# Nanobody substitutions against a Bacteroidales PqqD family protein

The target was a PqqD family protein from Bacteroidales.

Target sequence: MRIKEEYKVREMAGEHIVVMQGRYGVDMTKVIALNETSLWLWNRLQGREFGTDDVRDLLLGEYDVDAETAERDAQAWVARLKTCNLVEE

Starting nanobody, numbered sequentially along the chain: EVQLVESGGGLVQPGGSLTLSCAASGFTVSDHFMAWYRQAPGKKRELVAGINTRGYPLYMDSVKGRFTISRDNAKNSVYLQMNSLRAEDTAVYYCATLEKESELGGIKVYVPKLWGQGTLVTVSS

This is the structural model for those sequences.
């Protein structure tokens, strides 16, 4: 999967905002905010092909978490990106 | 009764200015992420600018530097100052509350919940 390349992160006083913009026929009224970990993952993965295993490996390499927690959190993050239509494929 | 009422739309020449107002009743605007949206003929409704509960603004690239969102808590109102207007700014402008629909995996989703009825801005010579 890839993060859709037309989405960019904007700053609003300590919030990291992604706004849906109209290339993919999606609802352009939603506003999406990323926390610090989600922003870090986004910046590492934007512009490249990735899977859930890549997200898990990034979490294991950067944060003090066990493999079970990293796998669960990676799956949740990827599922959320898909639900929000932030990725293609 | 909870409602938003927009006003201040009209016909203006390119390069002109307008101030849109959004008066709220039945709730306090400073408790909400407030936004202006617009819908041009034949297009989907889109975000223009927002102001969060702490009073910090967000602007889309198409309006940044030309539009200013602000809030007056004493009047329970949100404003959109529109300067250097262009033909592509022609649209019906809507005020809305943004409410958190979900938060999971470090990702929050805000959706518009309460809408005003809109005010028409036409930019034409």
């Amino acid at each position: 999967m890839r993060i859709k390349e037309e989405y960019k992160v904007r700053e609003m006083a300590g919030e990291h905002i992604v706004v849906m913009q109209g290339r993919y026929g999606v609802d352009m009224t939603k506003v999406i905010a990323l926390n610090e970990t989600s922003l870090w993952l986004w910046n590492r993965l934007q512009g490249r092909e990735f899977g859930t295993d890549d997200v898990r490996d990034l979490l294991l390499g950067e944060y003090d978490v066990d493999a079970e927690t990293a796998e669960r959190d990676a799956q949740a993050w990827v599922a959320r990106l898909k639900t929000c239509n932030l990725v293609e494929e | 009764e909870v409602q938003l009422v927009e006003s201040g739309g009209g016909l203006v020449q390119p390069g002109g200015s307008l101030t849109l107002s959004c008066a709220a009743s039945g709730f306090t605007v400073s408790d909400h992420f407030m936004a202006w949206y617009r819908q041009a003929p034949g297009k989907k409704r889109e975000l223009v600018a927002g102001i969060n509960t702490r009073g910090y603004p967000l602007y889309m690239d198409s309006v940044k530097g030309r539009f200013t969102i602000s809030r007056d808590n004493a009047k329970n109102s949100v404003y959109l100052q529109m300067n250097s207007l262009r033909a592509e700014d022609t649209a019906v402008y809507y005020c809305a509350t943004l409410e958190k629909e979900s938060e999971l995996g470090g990702i929050k989703v805000y959706v518009p919940k309460l809408w005003g009825q809109g005010t028409l801005v036409t930019v034409s010579s």

All structures and outcomes here were computed, so each verdict reflects a prediction rather than a measured affinity.

## Candidate 1: phenylalanine in place of Tyr56 and Leu58, glycine in place of Tyr110

Introducing these substitutions into the binder sharply lowered its predicted affinity. In the starting design, Tyr56 had rested against target Ala13, Leu58 against target Arg10 and Met12, and Tyr110 against target Val31, with which it also shared a backbone hydrogen bond. The candidate could not be placed reliably on the target. Glycine may have loosened the backbone pairing, but its effect was not isolated. The starting design remained the template, the best design so far.

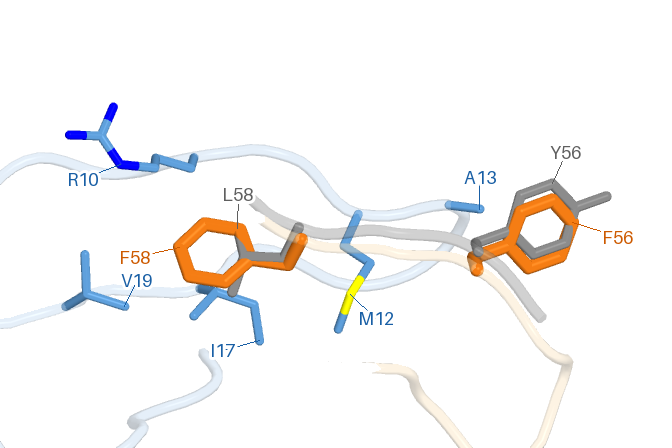
Phenylalanine in place of Tyr56 and Leu58, with old side chains gray, new ones orange, and target residues including Arg10, Met12 and Ala13 blue. Throughout, dashed lines are the polar contacts of just the one model drawn; a bond that most other predictions lack is treated as absent in the text.

## Candidate 2: tyrosine in place of Ser102, arginine in place of Gly106, leucine in place of Pro112

The bottom line was far poorer predicted binding, and the template stood. In the binder's CDR3 loop, Ser102 had hydrogen-bonded to target Arg80, the Gly106 backbone to target Asn35 and Ser38, and Pro112 had lain against target Thr29. No dependable complex emerged, so crowding by the larger side chains was only a possible cause.

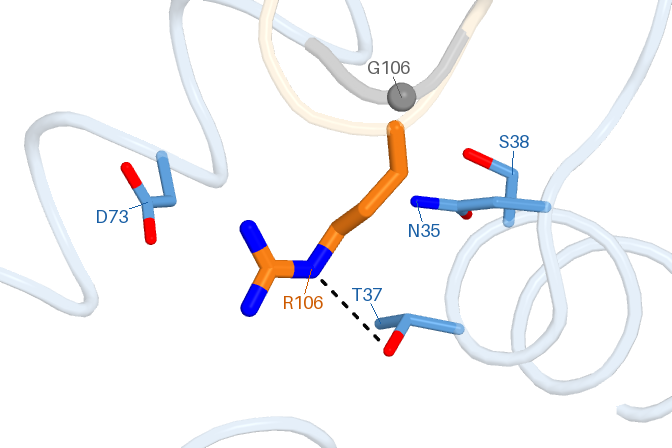
Arginine in place of Gly106, near target Asn35, Thr37, Ser38 and Asp73.

## Candidate 3: leucine in place of Pro57, threonine in place of Lys108, tryptophan in place of Tyr110

In the modelled complex, this was an affinity-enhancing change, and it became the template. Thr108 kept the backbone hydrogen bond to target Ala33 without lysine's packing, Trp110 kept both bond and packing with target Val31, and Leu57 stayed peripheral. Binder Arg54 gained a salt bridge to target Glu15, while binder Asp61 lost one to target Lys8. These contacts did not single out a cause.

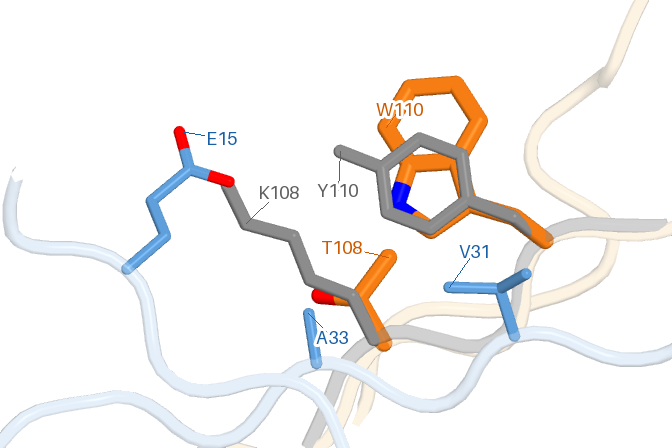
Tryptophan in place of Tyr110 and threonine in place of Lys108, with target Glu15, Val31 and Ala33.

## Candidate 4: valine in place of Leu104 and Ile107, threonine in place of Gly106

Carrying these substitutions, the binder was severely impaired in predicted binding relative to the template, and they were dropped. Val104 only grazed target Arg80, where leucine had packed, and Val107 no longer reached target Trp77. Thr106 kept glycine's backbone bonds and added contacts with target Asn35 and Ser38, but binder Gly105 lost its bond to that serine, and binder Arg54 its salt bridge. Shortening two hydrophobic side chains plausibly cost more than threonine supplied.

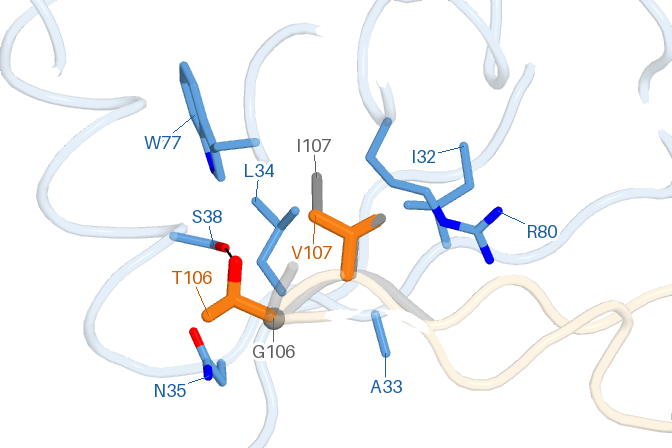
Valine in place of Ile107 and threonine in place of Gly106, with target Asn35, Ser38, Trp77 and Arg80.

## Candidate 5: tryptophan in place of Ser102

As a result of this substitution, predicted affinity decreased, so serine stayed. Tryptophan lay against target Arg80 and Cys84 but gave up serine's hydrogen bond to the arginine, and binder Gly105 lost its bond to target Ser38. A small polar group apparently suited this spot better than added surface.

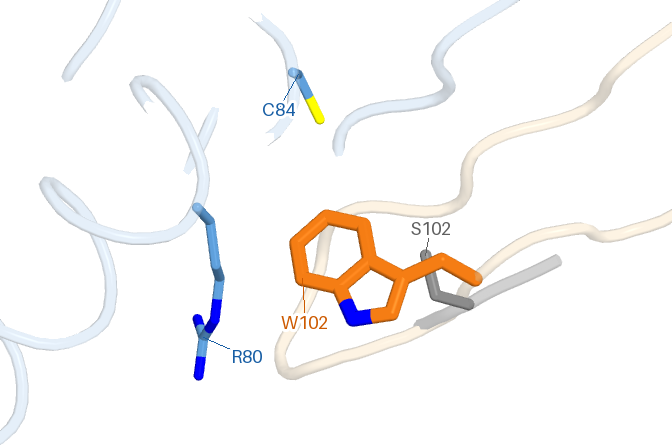
Tryptophan in place of Ser102, beside target Arg80 and Cys84.

## Candidate 6: glycine in place of Tyr56

Modelled with the target, the glycine variant was seemingly no different as a binder and was not retained. Tyrosine's packing against target Met12 and Ala13 dwindled to a faint touch, while binder Leu47 and Val109 gained contacts with target Thr29 and Ile32, respectively. The ring appeared dispensable.

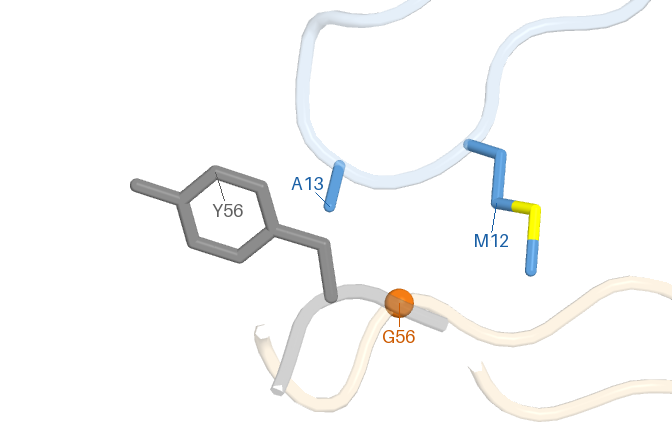
Glycine in place of Tyr56, beside target Met12 and Ala13.

## Candidate 7: histidine in place of Val109

Introducing histidine greatly lowered predicted affinity, and valine was kept. Valine had only brushed its target neighbours, whereas histidine pressed against target Lys30 and Ile32. Binder Ile107 gained contact with target Leu81, and binder Met60 lost contact with target Arg10. The contacts did not explain so large a drop, though partly burying a bulkier, polar ring may have been costly.

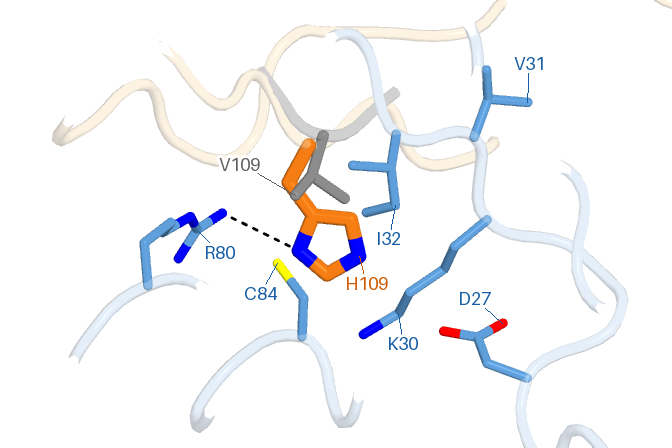
Histidine in place of Val109, among target Lys30, Ile32, Arg80 and Cys84.

## Candidate 8: tyrosine in place of Leu57 and Val109, leucine in place of Gly106

The verdict was far poorer predicted binding, leaving the template unchanged. Leu57 and Val109 had made only glancing contacts, while the Gly106 backbone had bonded to target Asn35 and Ser38. The new complex was too uncertain to interpret. Every candidate that enlarged Gly106 had fared much worse, though always alongside other substitutions.

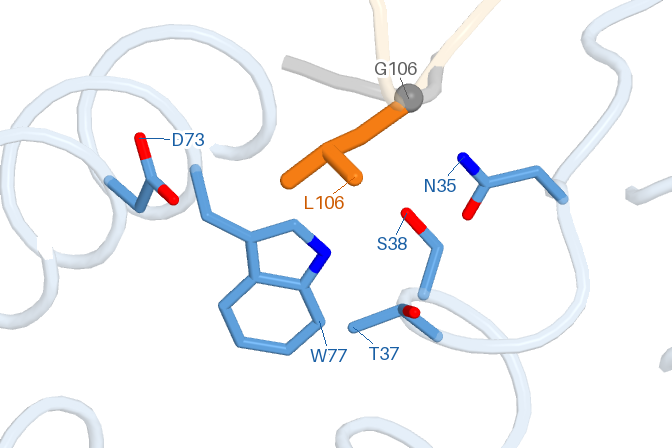
Leucine in place of Gly106, near target Asn35, Ser38 and Trp77.

## Candidate 9: alanine in place of Gly105

Alanine was computed to be an affinity-enhancing change and entered the template. It preserved the backbone hydrogen bond to target Ser38 and added packing against target Ala76 and Arg80. The backbones of binder Leu104 and Ile107 also gained bonds to that arginine, although binder Leu98 lost contact with target Val31. The methyl group probably filled a small space against the helix and steadied the loop.

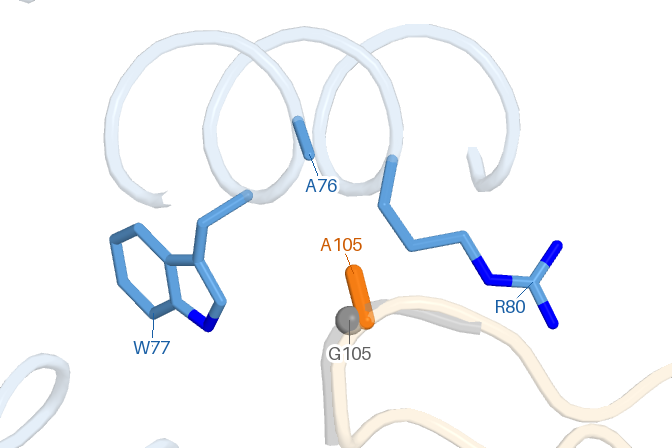
Alanine in place of Gly105, with target Ala76, Trp77 and Arg80.

## Candidate 10: tyrosine in place of His32 and Trp110, glutamate in place of Leu104

With these substitutions, the binder was essentially unchanged in predicted binding, and the template stood. Position 32 made no lasting contact in either form, and Tyr110 engaged target Val31 as tryptophan had. Glu104 kept leucine's packing and backbone bond with target Arg80 but formed no salt bridge, despite its charge. Binder Asp61 regained its bridge to target Lys8 without evident benefit.

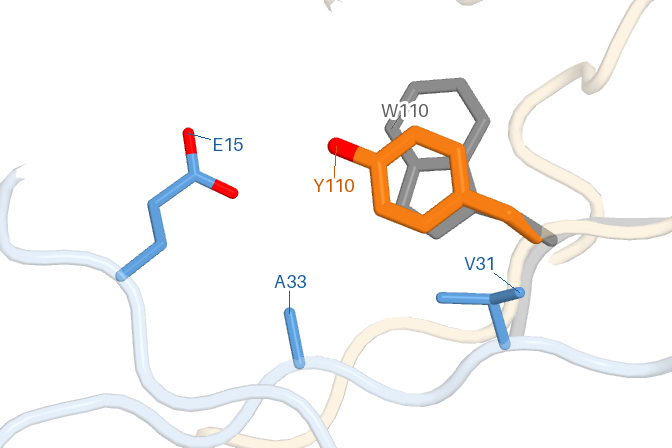
Tyrosine in place of Trp110, with target Glu15, Val31 and Ala33.

## Candidate 11: phenylalanine in place of Tyr56, lysine in place of Ser102, tyrosine in place of Trp110

Predicted affinity decreased as a result of this set, which was discarded. Both aromatic replacements kept their contacts. Lys102 bonded to target Arg80 through its backbone, where serine had used its side chain. Binder Leu104 lost its bond to that arginine, and binder Glu101 its salt bridge to target Lys30. Lysine was the likeliest cause, bringing positive charge beside an arginine, but it was not tested alone.

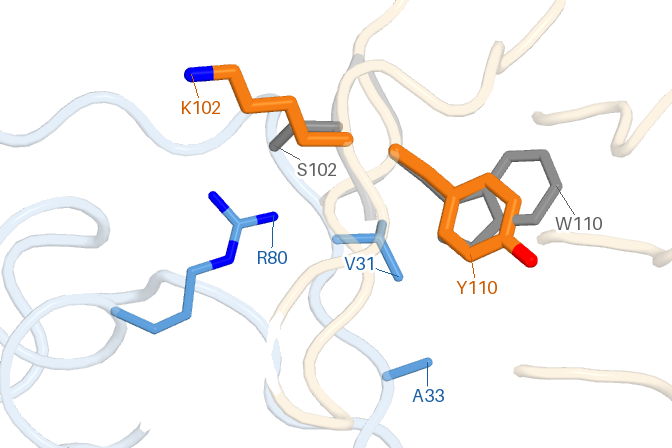
Tyrosine in place of Trp110 and lysine in place of Ser102, with target Val31, Ala33 and Arg80.

## Candidate 12: glycine in place of Tyr56, isoleucine in place of Lys100, threonine in place of Val111

The modelled variant was seemingly a stronger binder, and all three substitutions joined the template. Gly56 largely withdrew from target Met12 and Ala13, as did Thr111 from target Lys30, and position 100 had no persistent contact before or after. Binder Val109 now settled against target Lys30, and binder Asp61 bridged to target Lys8. The substituted residues' own contacts did not explain the gain, suggesting an indirect effect.

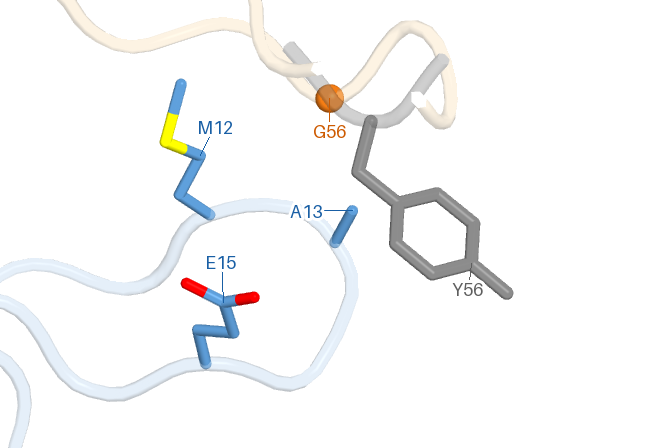
Glycine in place of Tyr56, near target Met12, Ala13 and Glu15.

## Candidate 13: lysine in place of Phe33, leucine in place of Ile107, arginine in place of Thr108

Introducing this set kept predicted affinity about level, and it was not adopted. Lys33 traded packing against target Met12 and Val31 for a salt bridge to target Glu15. Leu107 exchanged target Trp77 for Ile32 while holding target Leu34 and Arg80, and Arg108 kept the backbone bond to target Ala33. Gains and losses may have cancelled.

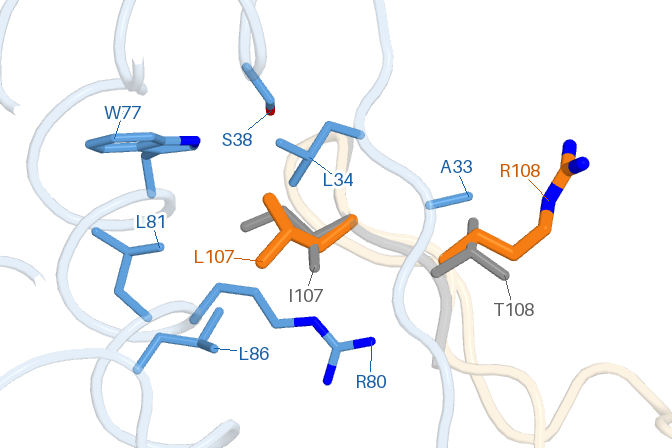
Leucine in place of Ile107 and arginine in place of Thr108, with target Ala33, Leu34, Trp77 and Arg80.

## Candidate 14: threonine in place of Asn52, proline in place of Leu57, valine in place of Thr111

On balance, predicted binding was unaffected, and the template stayed. Thr52 lay against target Met12 as asparagine had, Pro57 remained marginal, and Val111 restored packing against target Lys30. Since two substitutions were reversions, Leu57 and Thr111 were probably not essential to the earlier gains.

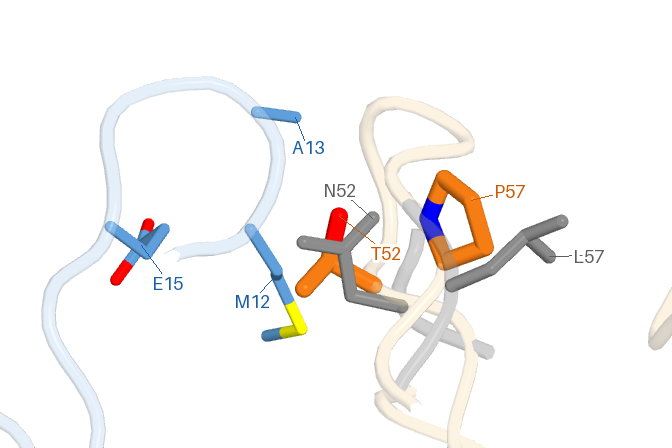
Threonine in place of Asn52 and proline in place of Leu57, near target Met12, Ala13 and Glu15.

## Candidate 15: aspartate in place of Leu57, valine in place of Ile107, tryptophan in place of Val109

In the computed complex, this was an affinity-reducing change, and it was set aside. Asp57 remained at the fringe, and Trp109 added target Ile32 and Cys84 to valine's contact with target Lys30. Val107 again fell short of target Trp77. Either that gap or the bulk at 109 could have been responsible.

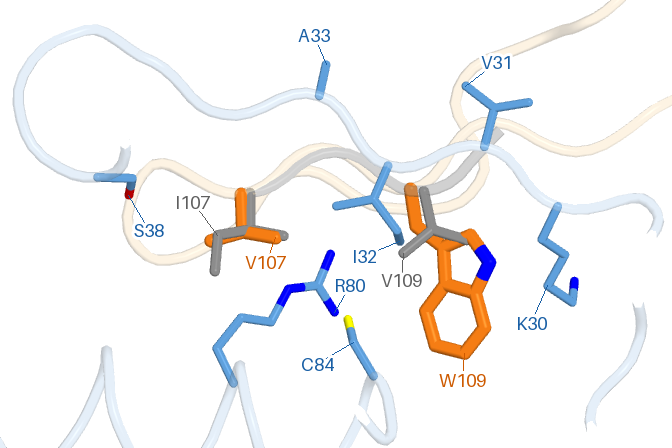
Valine in place of Ile107 and tryptophan in place of Val109, with target Lys30, Ile32, Arg80 and Cys84.

## Candidate 16: glutamine in place of Ile107, phenylalanine in place of Trp110, leucine in place of Pro112

Carrying this set, the binder was heavily impaired in predicted binding relative to the template. Gln107 hydrogen-bonded to the backbone of target Trp77 but lost isoleucine's packing against that residue and target Leu34. Phe110 still held target Val31. Leu112 left target Thr29, which also lost its bond from binder Tyr37, and binder Ser102 and Leu104 lost backbone bonds to target Arg80. A polar amide in a hydrophobic site and the loss of proline's rigidity may both have contributed.

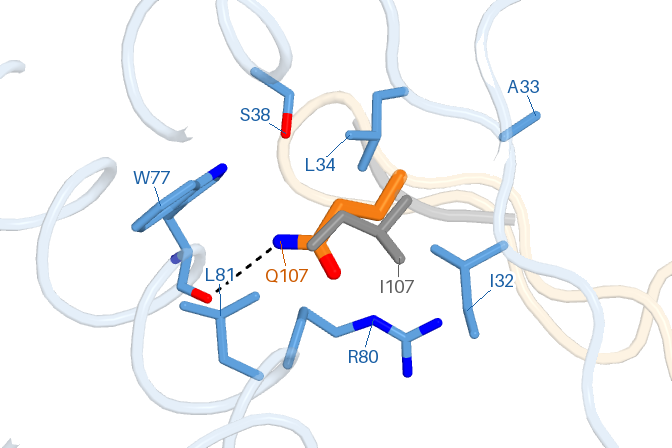
Glutamine in place of Ile107, among target Ile32, Leu34, Trp77 and Arg80.

## The resulting design and what the predictions favored

Candidate 12 was the best overall, predicted to bind far better than the start. It carried Gly56, Leu57, Ile100, Ala105, Thr108, Trp110 and Thr111.

Final sequence: EVQLVESGGGLVQPGGSLTLSCAASGFTVSDHFMAWYRQAPGKKRELVAGINTRGGLLYMDSVKGRFTISRDNAKNSVYLQMNSLRAEDTAVYYCATLEIESELAGITVWTPKLWGQGTLVTVSS

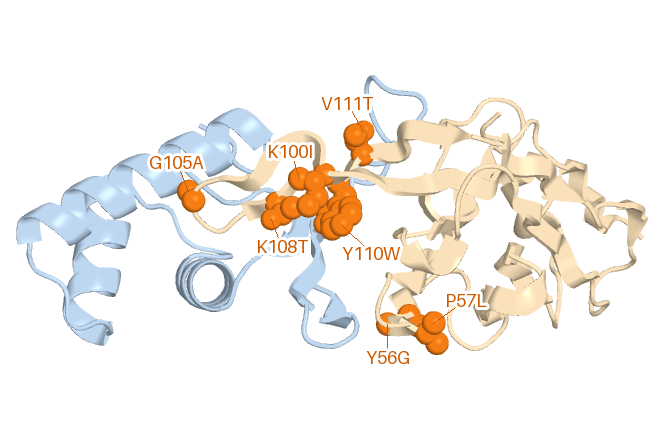
The whole final complex, with the target pale blue, the binder pale orange, and side chains that differ from the start as orange spheres.

The predictions favored a CDR3 whose backbone at 106, 108 and 110 paired with target Asn35, Ala33 and Val31. Position 108 tolerated different side chains, and 110 accepted tryptophan or tyrosine. Around target Arg80, they preferred serine at 102, isoleucine or leucine at 107, and alanine at 105, the only improvement isolated to one substitution. Support came from binder Tyr37 and Pro112 on target Thr29, binder Leu58 on target Met12, and the binder's acidic Asp61 and Glu101 opposite target Lys8, Arg10 and Lys30.

The clearest things to avoid were tryptophan at 102 and histidine at 109, each unfavorable alone. On the weaker evidence of combined substitutions, the predictions also disfavored lysine at 102, enlarging Gly106, a shorter or polar residue at 107, other rings at 109, glycine at 110 and leucine at 112.